The target was a globin domain, a member of the helical fold family that includes myoglobin. Its sequence: MNDYTIQLVKESFDLVEPMAPQAAALFHEHLSQMHPTLQSLLEGHADVQGEKLLQAVGETIRQLWEPGTLEPVVHGLGQRHAGLFGLRDEDYDAVGGALLKTLEQGLGPAFDDETRAAWVDVYAAMTGALKQVAADHAAR

The starting binder, a nanobody numbered sequentially along its chain: QVQLVESGGGLVQAGGSLRLSCAASGSTLRIHTVGWYRQAPGKQRELVAAIMRSGRIVYADSVKGRFTLSRDNAKNTVYLQMNSLKPEDTAVYYCNVYSGGTYWGQGTQVTVSS

Predicted complex (target, then binder):
Amino acid sequence: MNDYTIQLVKESFDLVEPMAPQAAALFHEHLSQMHPTLQSLLEGHADVQGEKLLQAVGETIRQLWEPGTLEPVVHGLGQRHAGLFGLRDEDYDAVGGALLKTLEQGLGPAFDDETRAAWVDVYAAMTGALKQVAADHAAR
Amino acid sequence: QVQLVESGGGLVQAGGSLRLSCAASGSTLRIHTVGWYRQAPGKQRELVAAIMRSGRIVYADSVKGRFTLSRDNAKNTVYLQMNSLKPEDTAVYYCNVYSGGTYWGQGTQVTVSS
């Protein structure tokens, strides 16, 4: 992950944030559609955890100025959002899929291949750091 | 604080042209992502075109080749040149900037008649 990746994500996020209610509604719809093909994120509570993870993504993007700040930002996020520690890999995948579809619909051609790849990179780095924080807590 | 004023809307026949302006005070548009959005009656607001902080410009598919976005840093103004207008371009057009918060202009009506 490099400075250009961070630039692409922050710039595209600038375009989505003014339409946040519409983006949240689209995200909810896509997450619900993905729910039947995956085990429930949590028995009847998938939307709540998905929305918390989406909020965590937004907080991460706002604080992410350079590649080296990702791990400290995610660590602080994990402490503020303790529920994120219990998520399984398929939960992260479902939210990531719903997020990418939401961005694609909301941004249209502004969500080009480079921008999509940048979001994949940042999301993977964020969830990887969350999983590491969760593993450290479980070991103690 | 940040104020955005859109202008240049009006009534025009299909095939015609209009130039929208978004003039800003309280923030320097050069260093921020500036977007043009539109909202037709009964529809949700949609992204039309944007100029990123980096200077990169993006357009919705429905307007590519017809609309051109530009920025005049000396006047702290962003322009949307709209050519080959169609009735489906009829909407209120809004300028937006994120500068420590989300700021919208008041909107300018564009009406394209058949």

The site spanned helical target residues Q7, E11, D14, L15, E17, Q22, G106 and L107, and loop residues P18, M19, P109, A110 and D112. Every structure and outcome here was predicted by a model, with no experimental check.

## Candidate 1: R56Y

We begin in the binder's CDR2, where R56 formed salt bridges with target E11 and D112. With tyrosine there, computed binding went down sharply. The model could not place the binder reliably, but a neutral ring was probably a poor substitute for a positive charge between acids.

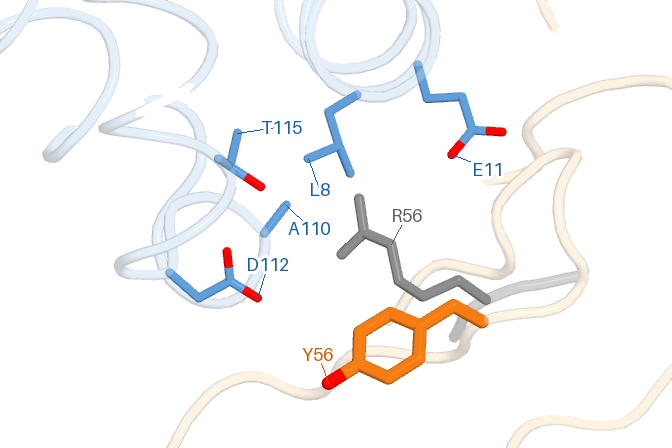
R56Y near target E11 and D112, with the old side chain gray, the new one orange and target residues blue. Only one of the repeated predictions is pictured each time, with dashes for its possible hydrogen bonds; the text counts only contacts that most of the models share.

## Candidate 2: R53N+V58L

Also in CDR2, R53 paired with target D14, and V58 rested against target A110. Changing both was expected to hurt. N53 only grazed E11, L58 still met A110, and binder Y98 picked up target R62. The lost salt bridge or the added bulk could have been responsible.

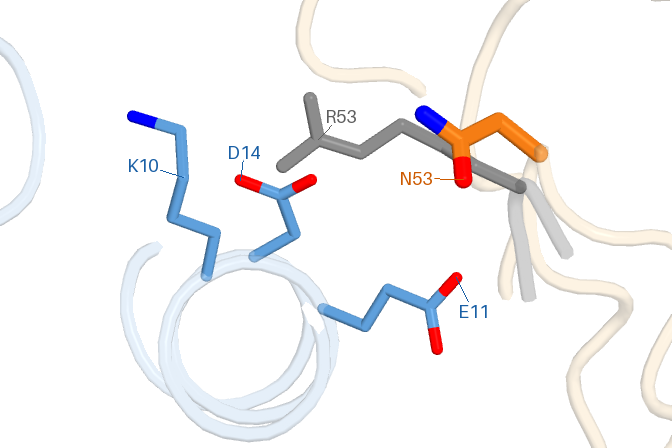
R53N beside target K10, E11 and D14.

## Candidate 3: Y59V+Y98R

Y59 in CDR2 only brushed target P109, while Y98 in CDR3 lay against target E17. Computed binding went up, and this became the working design. V59 stayed peripheral, whereas R98 packed against D14, E17 and P18 and formed salt bridges with both acids. Charge complementarity was a plausible reason, though the changes came together.

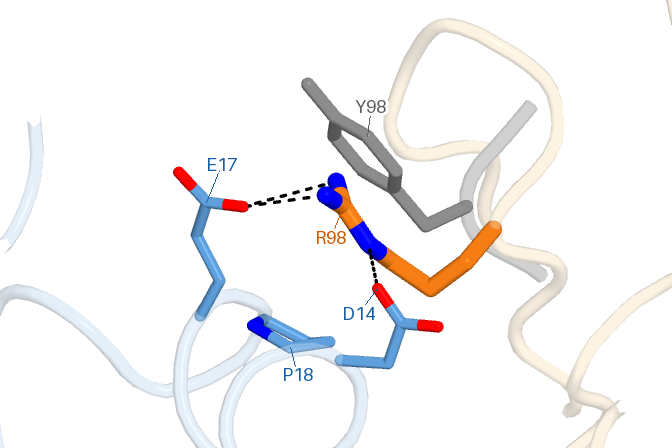
Y98R with target D14, E17 and P18.

## Candidate 4: S54F+R56L

In CDR2, S54 hydrogen-bonded to target E11 through side chain and backbone, and R56 paired with the same acid. The double change was expected to hurt badly. No dependable pose emerged, perhaps because E11 was offered hydrophobic side chains in place of polar partners.

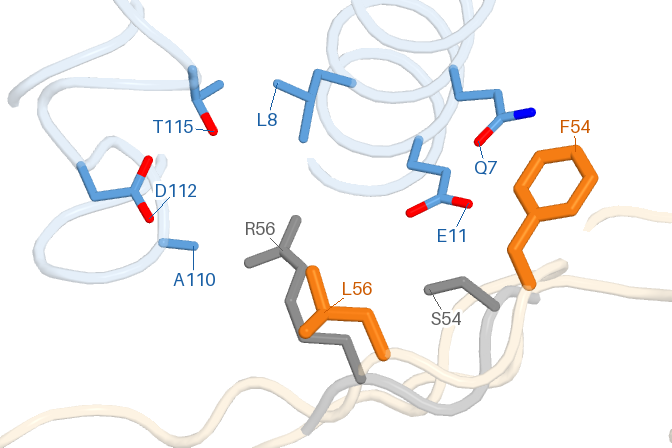
S54F+R56L amid target Q7, E11 and D112.

## Candidate 5: M52N

M52, in CDR2, lay across target E11 and L15. Asparagine sent computed binding far down. It hydrogen-bonded to E11 but no longer reached L15; binder A50 also lost L15, and R98 and T102 lost target P18. The new bond apparently could not repay the lost packing.

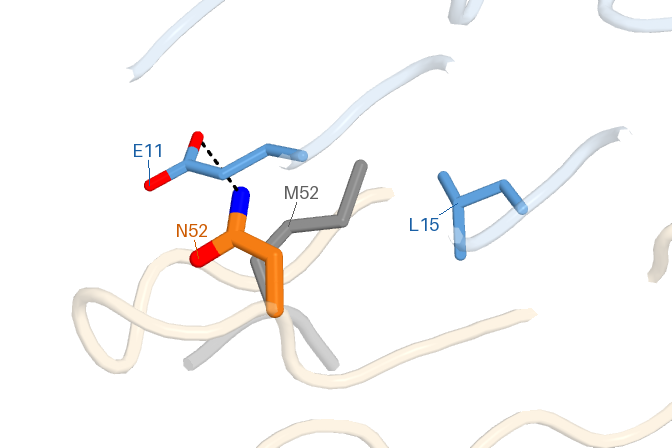
M52N next to target E11 and L15.

## Candidate 6: V58Q+R98K

Binder V58 touched target A110, and R98 engaged D14, E17 and P18. A large drop in computed binding followed these changes. Q58 still met A110. K98 kept the E17 salt bridge, but lost the D14 bridge and P18 contact and sat near the like-charged target R62. Repulsion may have contributed, as may a polar glutamine against alanine.

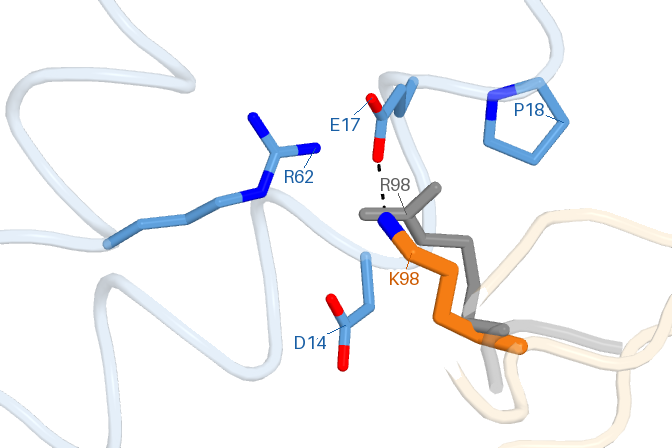
R98K among target D14, E17, P18 and R62.

## Candidate 7: M52R

Back to the binder's methionine over target E11 and L15. With arginine, computed binding held about level, and the working design kept M52. R52 formed a salt bridge with target D112 and hydrogen bonds to T115 and the A110 backbone. Binder T33 gained L15, while T33 and R53 let go of D14. A long side chain could seemingly compensate by finding other partners.

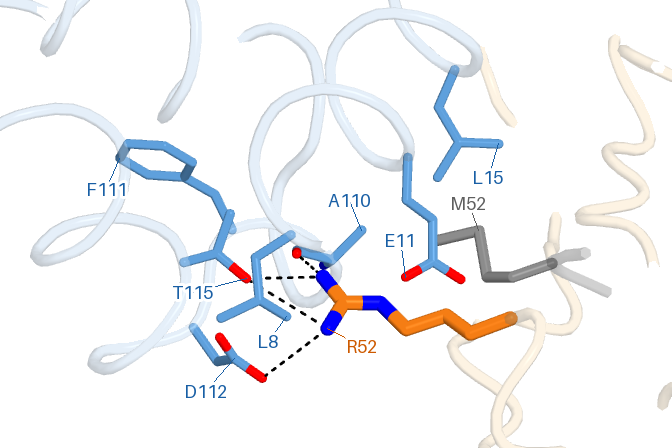
M52R with target E11, L15, A110, D112 and T115.

## Candidate 8: M52S

Next, serine replaced that methionine and its packing against target E11 and L15. This was expected to hurt greatly. Like asparagine, serine hydrogen-bonded to E11 and missed L15, and binder A50 and T102 again lost their packing. Short polar residues probably had neither methionine's hydrophobic cover nor arginine's reach.

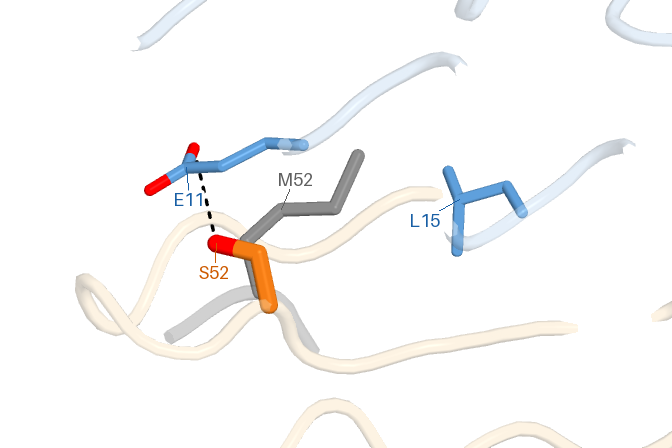
M52S alongside target E11 and L15.

## Candidate 9: T33N

In CDR1, T33 both hydrogen-bonded to and packed against target D14. Computed binding went down steeply with asparagine. The hydrogen bond survived, but the packing went, along with binder R53's bridge to D14 and S54's backbone bond to E11. R98 also neared target R62. Threonine's compact, branched shape may have helped seat the neighboring loops.

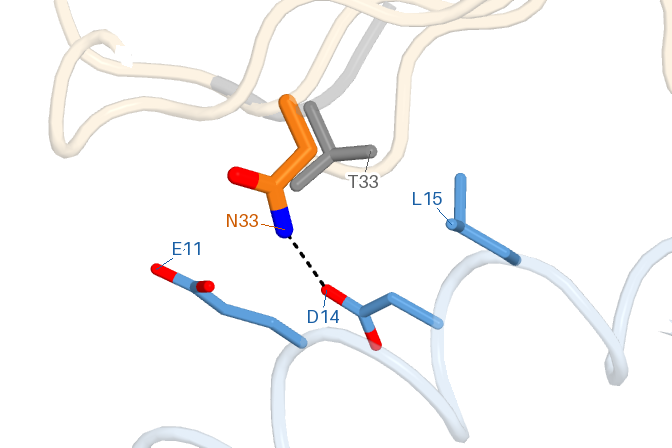
T33N facing target E11, D14 and L15.

## Candidate 10: V58L

Here binder V58, against target A110, was changed alone. Leucine was expected to hurt. It still met A110, and binder L47 gained target L15, so the contacts did not explain the decline. This change might, however, have accounted for some of candidate 2's loss.

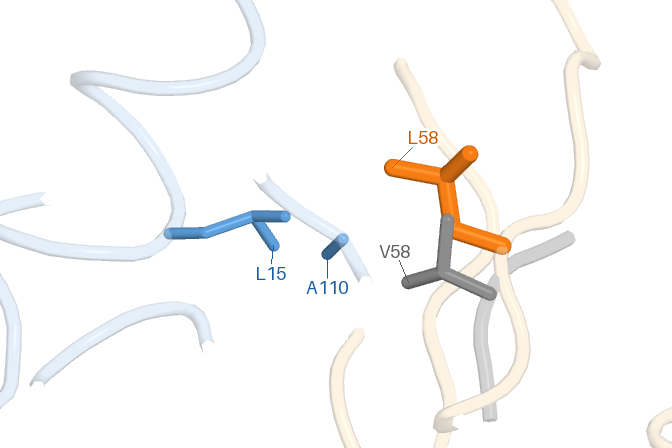
V58L near target L15 and A110.

## Candidate 11: A50E+S54H

In CDR2, A50 sat against target L15, and S54 hydrogen-bonded to E11. Computed binding went down heavily. The pose was too uncertain to read. A glutamate against leucine, on an already acidic surface, could have been costly, and so could a bulky histidine.

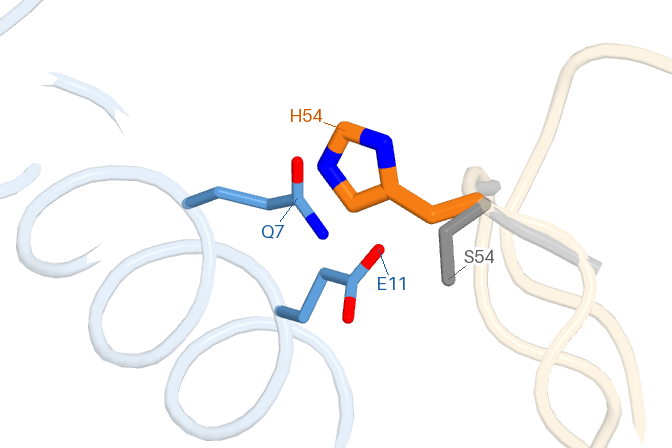
S54H near target Q7 and E11, with the variant laid onto the earlier design's pose.

## Candidate 12: S54A+T102S

These changes trimmed S54, the binder's partner for target E11, and T102, which lay on target P18 from CDR3. Together they were expected to hurt. A54 only skimmed Q7 and E11, and S102 hardly reached P18. Losing the hydroxyl, the methyl or both may have loosened the fit.

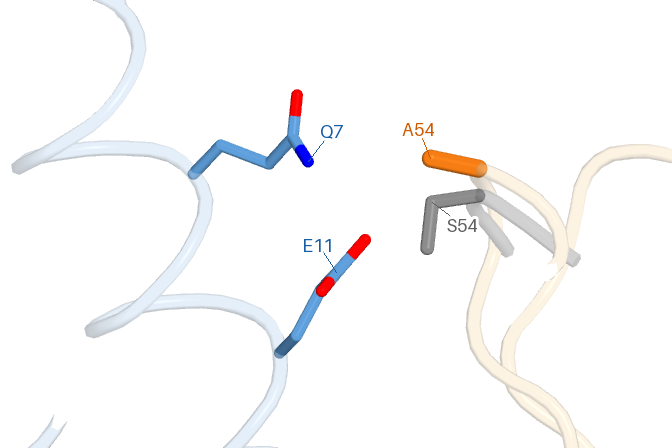
S54A by target Q7 and E11.

## Candidate 13: V59I

Binder V59 made only glancing contact with target P109. Isoleucine left computed binding essentially unchanged, and valine stayed. I59 was just as marginal, suggesting that this position contributed little directly.

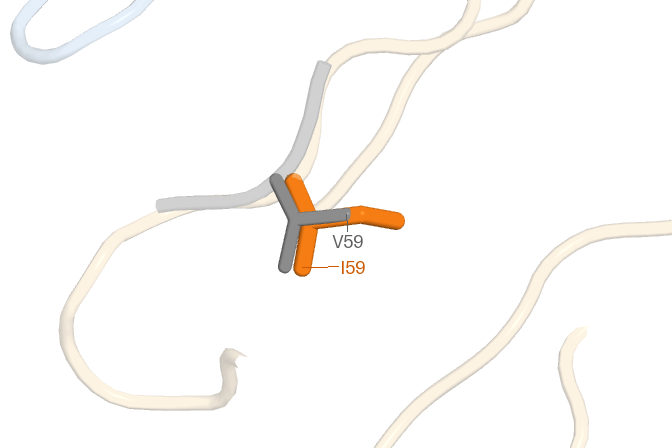
V59I, with no target residue close enough to draw.

## Candidate 14: V59Y+R98N

This pair restored tyrosine at binder position 59, at the fringe of target P109, and replaced R98, which engaged D14, E17 and P18. It was expected neither to help nor to hurt, and the working design stood. N98 packed against D14 and hydrogen-bonded to its backbone, without salt bridges.

This candidate differed from the start only at 98, yet matched the working design. So candidate 3's gain probably came from replacing Y98, and a positive charge there seemed optional.

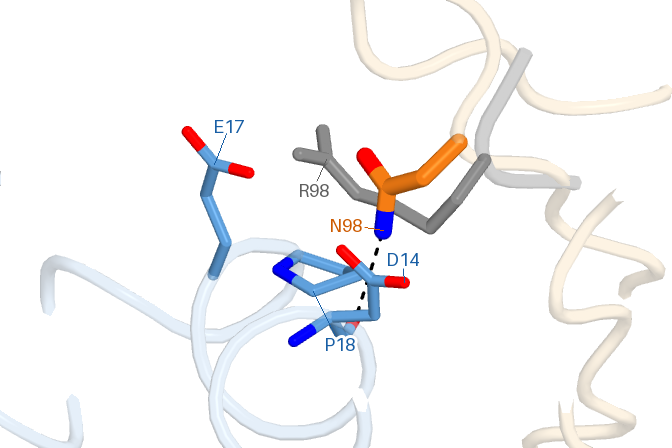
R98N with target D14, E17 and P18.

## Candidate 15: I51G

I51, in CDR2, had no consistent contact with the target. With glycine, computed binding went up, giving a new working design. G51 scarcely touched target E11, but binder T33 moved from D14 to hydrogen-bond with E11 and pack against E11 and L15, while R53 gave up its D14 bridge. The effect looked indirect: glycine's flexibility may have let the loops settle differently.

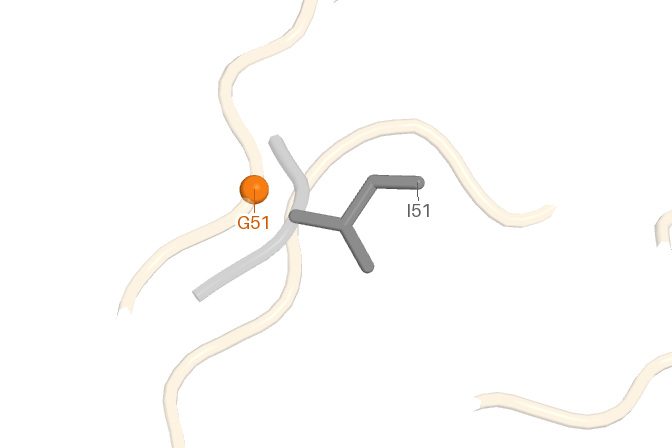
I51G, with no target residue near enough to show.

## Candidate 16: G35D+G51S

G35 in CDR1 lightly brushed target L15, as G51 did E11. Giving both side chains was expected to hurt severely. D35 remained marginal and S51 had no stable contact. Binder S54 and R56 regained E11, but T33 lost both E11 and L15. A charge near leucine or a stiffer CDR2 may have undone the previous arrangement.

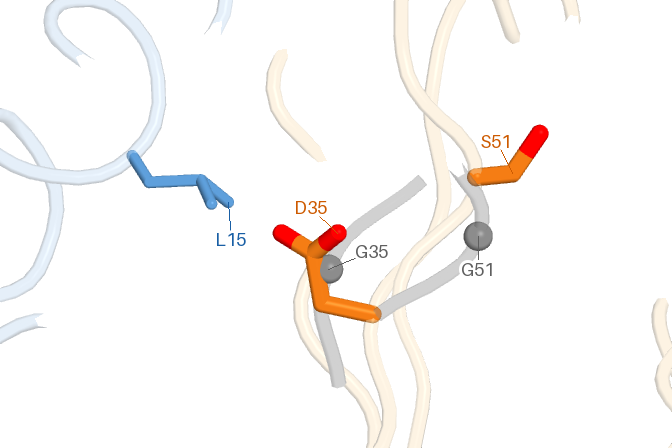
G35D+G51S near target L15.

## What the predictions favor

The best design was candidate 15, carrying I51G+Y59V+Y98R, with a confidently modelled interface and computed binding far above the start.

Its sequence: QVQLVESGGGLVQAGGSLRLSCAASGSTLRIHTVGWYRQAPGKQRELVAAGMRSGRIVVADSVKGRFTLSRDNAKNTVYLQMNSLKPEDTAVYYCNVRSGGTYWGQGTQVTVSS

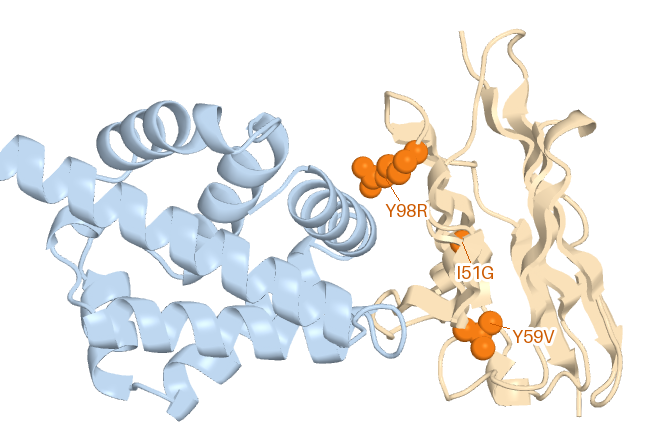
The final complex, with the target pale blue, the binder pale orange and side chains differing from the start as orange spheres.

The predictions favored close packing around target L15, from binder T33, a small A50 and a long M52, with arginine tolerated at 52. They favored polar partners for the acids: T33 and the R53 backbone at E11, R56 at D112, and R98 at D14 and E17, though asparagine served comparably at 98 before I51G. Binder V58 covered P109 and A110, glycine at 51 seemed to help indirectly, and 59 was permissive. The framework, never varied, completed the interface: Y37, L47 and W104 supplied nonpolar cover for P18, M19 and L107, while Q44 and R45 met Q22.

The changes to avoid were short polar residues at 52, asparagine at 33, leucine at 58 and tyrosine at 56. With less certainty, since they came in pairs, the predictions also disfavored replacing S54, putting lysine at 98 and adding acids near target L15.